# Substitutions in a minibinder designed against a nuclease

Target nuclease sequence: MTPEKEIQNSIMSYFKKLKASGIDNYVERRQAGGFAYKMGLPDLWVVIFGKHIEIEVKRPGGQPRATQEKWARRFTEMGAIYLCADSVIDVIDLIEKLSVEYFNAKGGKA

Starting minibinder sequence: DEEEERLRGLLEFLMRVIARQYLREEGISERNREDSEALAREIYKNYGDEIFRFVKENPGLSVSDKFSRIIELLERRGFNPKEFLREEESQ

All structures and effects on binding below were computational predictions, plausible at best, and none was measured.

## 1. p.Phe67Ala

Phe67, in binder helix 3, rested against target Phe103. Introducing p.Phe67Ala was predicted to lower binding sharply. Ala67 kept no stable contact with the target, suggesting that a methyl group could not replace the aromatic ring in covering Phe103. The starting design remained the parent.

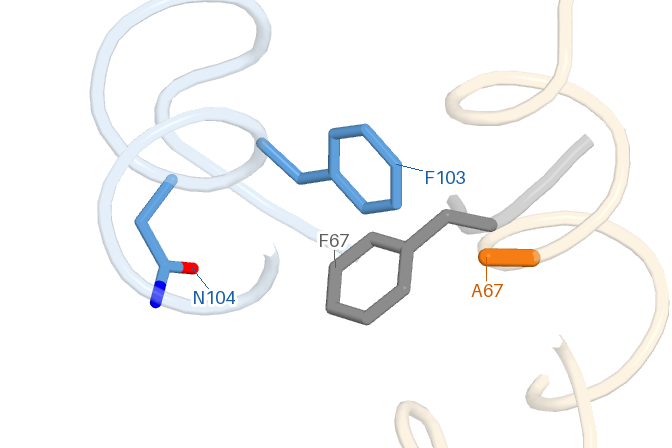
Binder p.Phe67Ala beside target Phe103 and Asn104, with the old side chain in gray, the new one in orange and target residues in blue. In every panel, a dashed line is a polar contact in that particular model; the text counts only contacts that most of the models share.

## 2. p.Phe13Leu

Phe13, in binder helix 1, contacted target Leu18, Ile23 and Phe103. When p.Phe13Leu was made, the parent was predicted to be the better binder and was kept. Leu13 still reached Leu18 and Ile23 but lost Phe103, so a flat ring probably spanned this hydrophobic site better than a branched side chain.

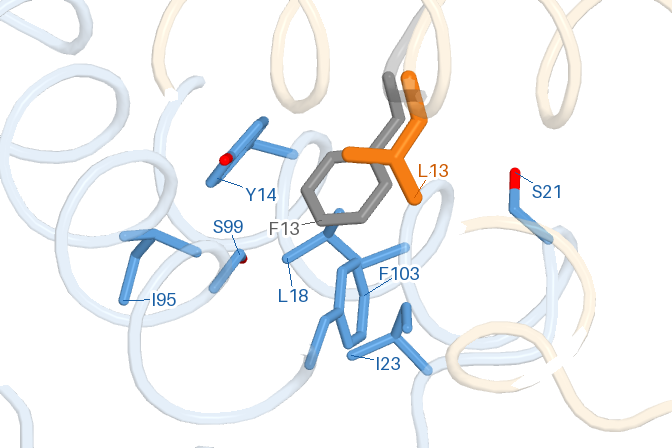
Binder p.Phe13Leu among target Leu18, Ile23, Ile95, Ser99 and Phe103.

## 3. p.Leu10Asn

Leu10, in binder helix 1, only grazed target Ser21 and Ile23. Once p.Leu10Asn was introduced, the design became a weaker binder in the model and was set aside. Asn10 formed a hydrogen bond to the target backbone at Ser21, which may not have repaid the cost of stripping water from an amide near nonpolar Ile23.

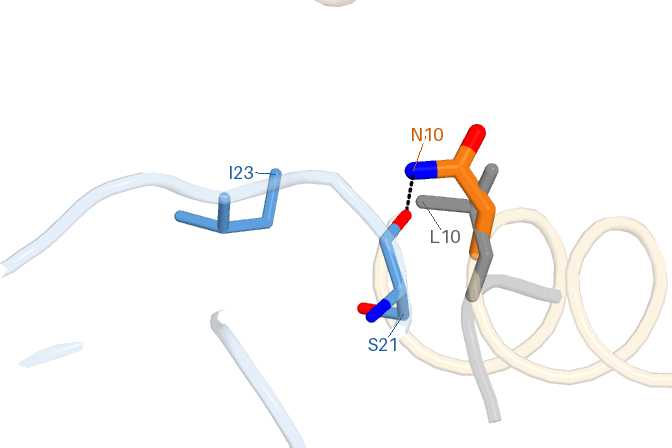
Binder p.Leu10Asn next to target Ser21 and Ile23.

## 4. p.Leu10Asn, p.Val17Met and p.Arg20Asn

This mutant combined p.Leu10Asn with p.Val17Met and p.Arg20Asn, all in binder helix 1. Leu10 skirted target Ser21 and Ile23, and Val17 sat against target Glu96, Ser99, Val100 and Phe103. Binder Arg20 formed salt bridges with target Asp93 and Glu96, close to the like charge of Lys97.

With these substitutions made, recognition of the target was predicted to deteriorate severely, and the parent stood. The mutant could not be placed reliably on the target. Crowding by methionine and loss of charge pairing may have added to the cost of Asn10, but their effects were not separated.

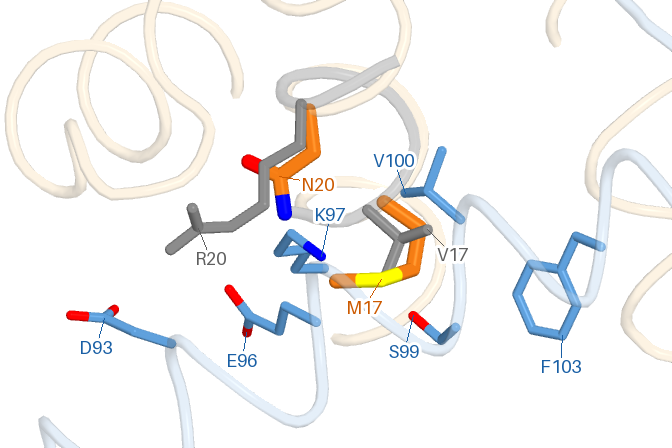
Binder p.Val17Met and p.Arg20Asn facing target Asp93, Glu96, Lys97, Val100 and Phe103.

## 5. p.Arg16Ala, p.Val63Ala and p.Ser68His

Arg16, in binder helix 1, lay against target Glu96 in a salt bridge. In binder helix 3, Val63 contacted target Ile23 and Phe103, while Ser68 brushed target Gly107. After p.Arg16Ala, p.Val63Ala and p.Ser68His, the binder showed a predicted gain in affinity and became the new parent.

Ala16 touched Glu96 without the salt bridge, and Ala63 retained only Phe103. His68 leaned on Gly107 and hydrogen-bonded to the target backbone at Phe103 and Gly107. Elsewhere, binder Leu10 settled against target Ile23, and binder Phe13 against target Ile95. The histidine's backbone bonds were a plausible contributor, although no substitution was tested alone.

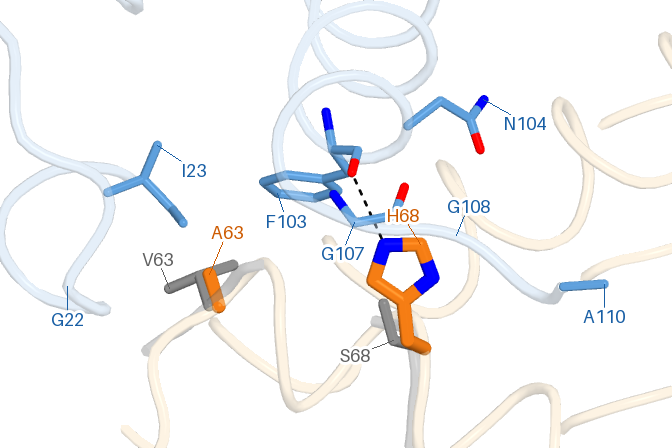
Binder p.Ser68His and p.Val63Ala near target Ile23, Phe103 and Gly107.

## 6. p.Arg33Leu

In the new parent, Arg33 of binder helix 2 formed salt bridges with target Asp93 and Glu96. Introducing p.Arg33Leu was predicted to leave binding essentially intact, and it was not adopted. Leu33 instead met target Ile89 and Ile92, while binder Leu10 lost a backbone hydrogen bond to target Ser21. Hydrophobic contact apparently made up for the lost polar interactions.

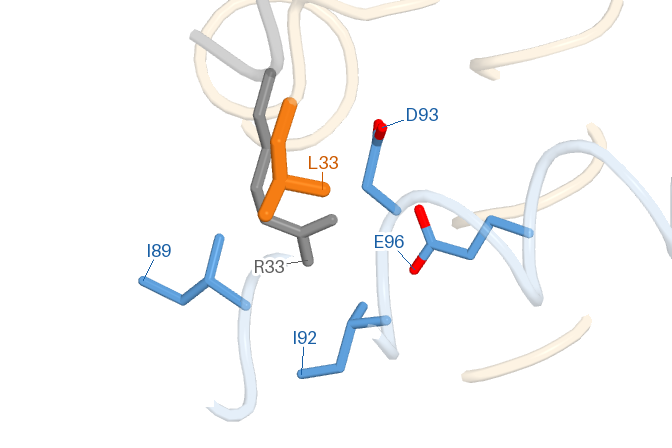
Binder p.Arg33Leu opposite target Ile89, Ile92, Asp93 and Glu96.

## 7. p.Ser64Trp

Ser64, in binder helix 3, adjoined target Phe103. When p.Ser64Trp was made, the parent was computed to be the better binder and was retained. Trp64 contacted target Phe103 and Gly108 and hydrogen-bonded to the backbone of Phe103 and Ala105. However, binder Phe13 lost its packing with target Ile95, as did binder His68 with target Gly107. The bulky indole probably made its contacts at the expense of the existing fit.

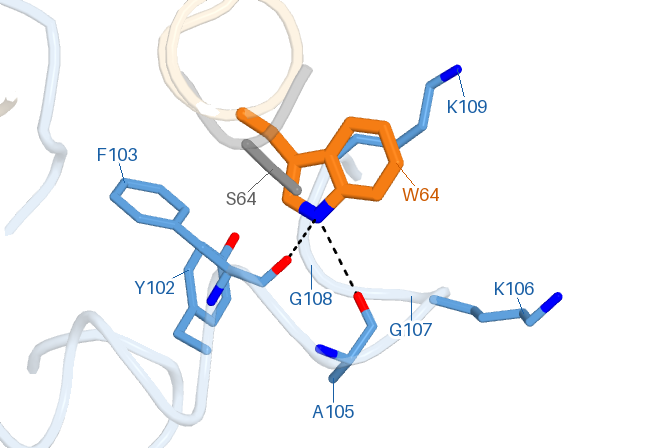
Binder p.Ser64Trp beside target Phe103, Ala105, Gly107 and Gly108.

## 8. p.Phe13Leu, p.Leu14Lys and p.Glu25Gln

In binder helix 1, Phe13 nestled among target Leu18, Ile23, Ile95, Ser99 and Phe103. Binder Leu14 also touched Phe103, whereas Glu25 scarcely reached target Lys109. Once p.Phe13Leu, p.Leu14Lys and p.Glu25Gln were introduced, the design became a much weaker binder in the prediction and was discarded.

No dependable bound arrangement emerged. Leu13 had already been unfavorable alone, and a lysine charge beside target Phe103 may have compounded the harm, though the share of each substitution was unresolved.

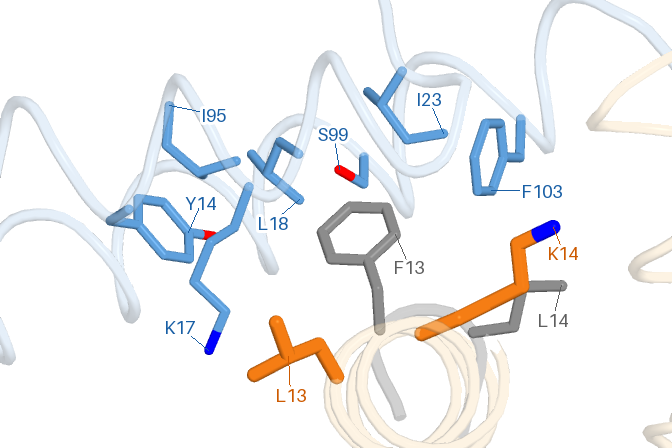
Binder p.Phe13Leu and p.Leu14Lys, superimposed on the parent's pose, near target Leu18, Ile23 and Phe103.

## 9. p.Gly9Phe

Gly9, in binder helix 1, made only marginal contact with target Ser21. With p.Gly9Phe made, recognition of the target was predicted to improve, and this mutant became the parent.

Phe9 lay against target Tyr14, Lys17 and Leu18, probably burying nonpolar surface that glycine had left uncovered. Neighboring contacts also shifted. A backbone hydrogen bond to target Ser21 passed from binder Leu10 to Arg6, and contact with target Ile23 passed from binder Leu10 to Ala63.

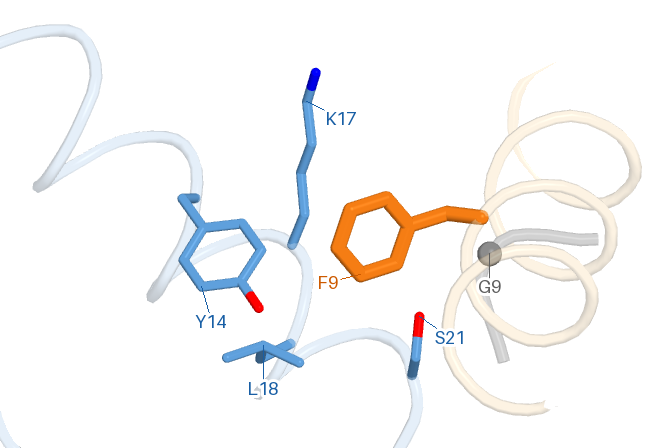
Binder p.Gly9Phe facing target Tyr14, Lys17, Leu18 and Ser21.

## 10. p.Phe13His

Binder Phe13 still occupied the site lined by target Leu18, Ile23, Ile95, Ser99 and Phe103. After p.Phe13His, predicted affinity was roughly at parity with the parent, which was kept. His13 contacted target Leu18, Ile23 and Glu96 and hydrogen-bonded to Ser99, while binder Arg6 lost its backbone bond to target Ser21. Unlike leucine, histidine offered a flat ring and a polar bond, which may have offset the lost hydrophobic contacts.

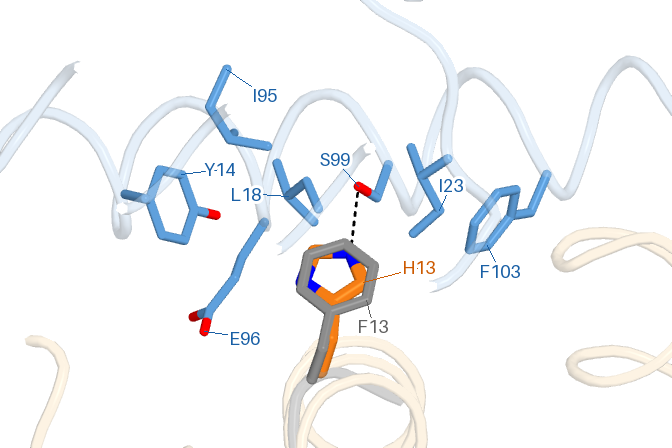
Binder p.Phe13His among target Leu18, Ile23, Glu96, Ser99 and Phe103.

## 11. p.Ala16Arg

Ala16, in binder helix 1, touched target Glu96. Introducing the reversion p.Ala16Arg was expected to leave binding about the same, and alanine was retained. Arg16 restored the salt bridge to Glu96, but binder Phe13 lost contact with target Ile95. These changes may have cancelled, and they suggested that removing this arginine had not by itself driven the gain in mutant 5.

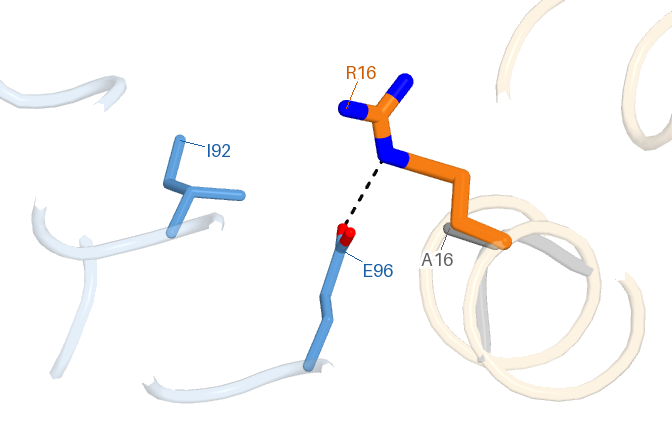
Binder p.Ala16Arg near target Ile92 and Glu96.

## 12. p.Arg6Asn, p.Val17Ala and p.Arg24Asn

Along binder helix 1, Arg6 contacted target Ala20 and Ser21, with a backbone hydrogen bond to the latter. Binder Val17 met target Glu96, Ser99, Val100 and Phe103, and binder Arg24 also met Val100. With p.Arg6Asn, p.Val17Ala and p.Arg24Asn made, predicted recognition continued largely unaltered, and the parent stayed.

Asn6 kept only Ala20, while Ala17 and Asn24 made merely glancing contacts. Binder Phe13 gained target Phe49 and Glu96, and binder Leu10 moved from target Ser21 to Ile23. This repacking may have compensated for the shorter side chains.

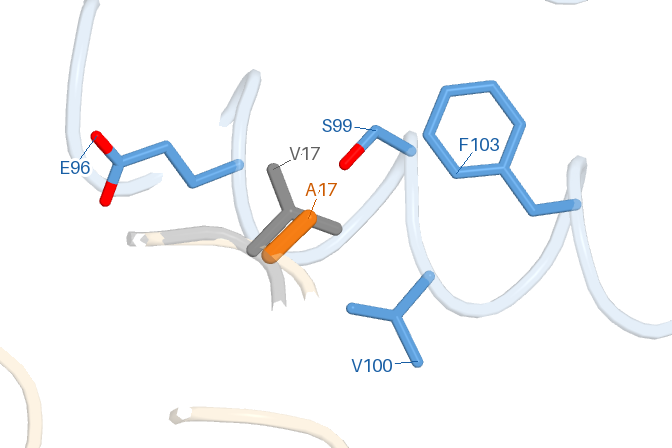
Binder p.Val17Ala opposite target Glu96, Ser99, Val100 and Phe103.

## 13. p.Arg6Asp

Binder Arg6, early in helix 1, lay over target Ala20 and Ser21. When p.Arg6Asp was made, the mutant approximately matched the parent in modelled binding and did not replace it. Asp6 kept Ala20 but lost Ser21, including the backbone bond, and binder Leu14 regained contact with target Phe103. Tolerance of the reversal suggested that charge mattered little here.

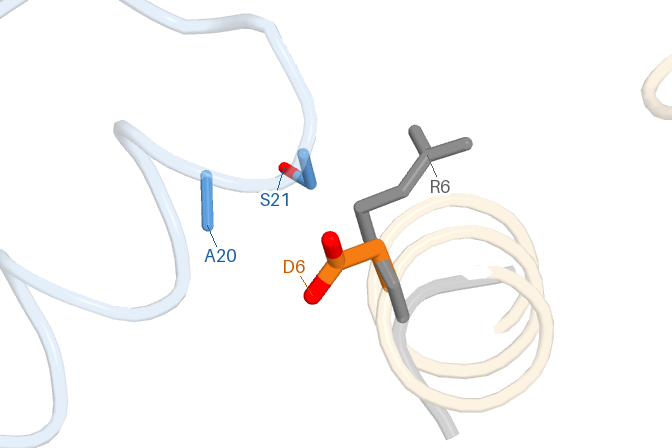
Binder p.Arg6Asp beside target Ala20 and Ser21.

## 14. p.Glu88Tyr

Glu88, in a loop near the binder's C terminus, had no persistent target contact. Once p.Glu88Tyr was introduced, predicted binding became neither appreciably tighter nor weaker, and the parent was kept. Tyr88 also lacked a steady partner, presumably because it lay too far from the interface.

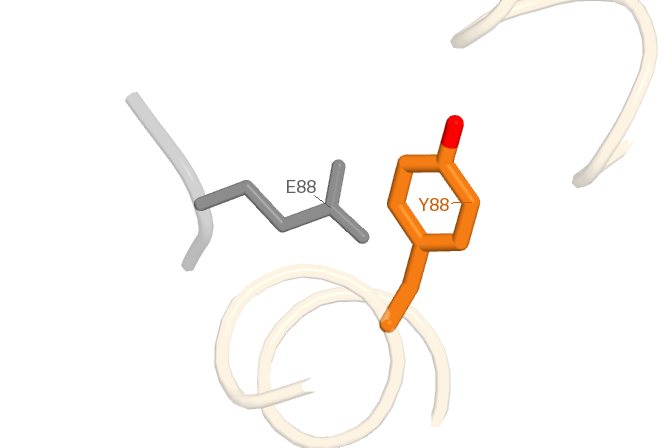
Binder p.Glu88Tyr, with the parent superimposed on the mutant's pose and no target residue near enough to be drawn.

## 15. p.Glu72Asp

Glu72, in binder helix 3, did not consistently engage the target. With p.Glu72Asp made, recognition was predicted to continue much as before, and the substitution was not carried forward. Asp72 likewise formed no lasting contact, so shortening the acidic side chain probably left the interface undisturbed.

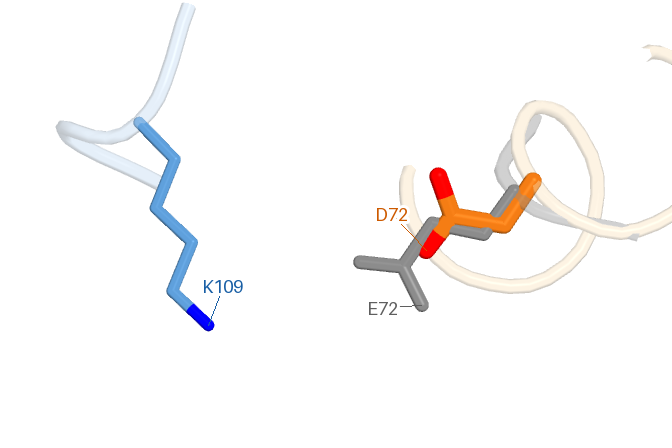
Binder p.Glu72Asp with target Lys109.

## 16. p.Ala63Pro

Ala63, in binder helix 3, contacted target Ile23 and Phe103. After p.Ala63Pro, computed affinity was about level with the parent, which was retained. Pro63 preserved those contacts and added target Gly22. Its compact ring apparently fitted, but the extra contact brought no evident benefit.

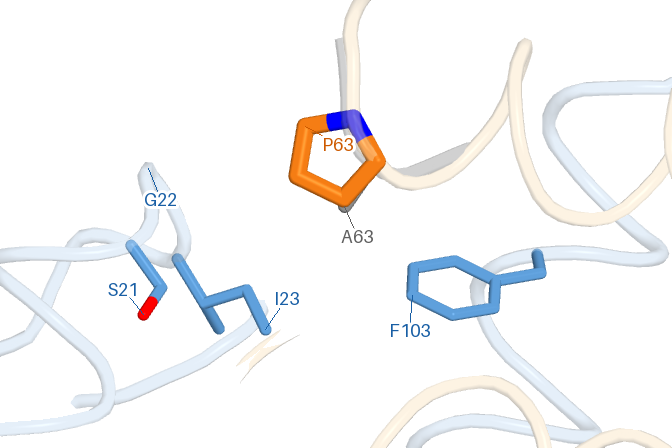
Binder p.Ala63Pro near target Ser21, Gly22, Ile23 and Phe103.

## Final design and target preferences

The best design was mutant 9, which carried p.Gly9Phe, p.Arg16Ala, p.Val63Ala and p.Ser68His. It was predicted to bind far better than the starting design, through a confidently modelled interface.

Final minibinder sequence: DEEEERLRFLLEFLMAVIARQYLREEGISERNREDSEALAREIYKNYGDEIFRFVKENPGLSASDKFHRIIELLERRGFNPKEFLREEESQ

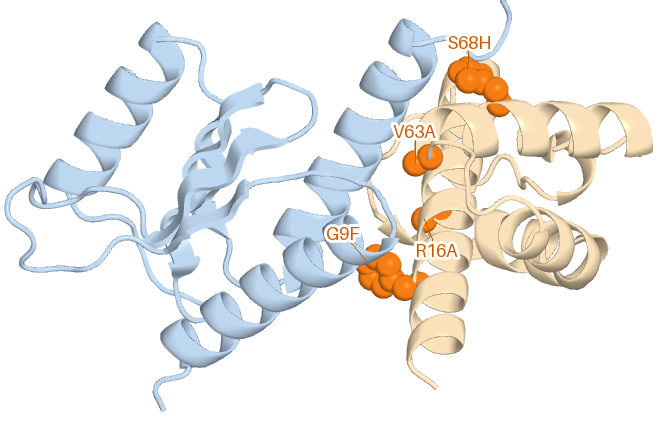
The final complex, with the target in pale blue, the binder in pale orange and side chains differing from the start as orange spheres.

The predictions favored an interface carried by aromatic rings on binder helices 1 and 3. Binder Phe9 covered target Tyr14, Lys17 and Leu18, and binder Phe67 covered target Phe103. At binder position 13, beside target Leu18 and Ile23, phenylalanine and histidine served about equally. Binder His68, bonded to the target backbone, belonged to a favorable combination but was never isolated.

Compact residues suited the surrounding binder positions: alanine or proline at 63, serine at 64, and valine at 17, where alanine was tolerated in a combined mutant. Binder Arg20 paired with target Asp93 and Glu96, although its individual importance remained unknown. Salt bridges from binder positions 16 and 33 each appeared dispensable, and positions 6, 24, 72 and 88 accepted the substitutions tried.

In the binder, the predictions disfavored losing the ring at 13 or 67, replacing Leu10 with asparagine, and placing tryptophan at 64, even though the latter two added hydrogen bonds. They also argued against the combinations that put lysine at 14, or methionine at 17 with asparagine at 20.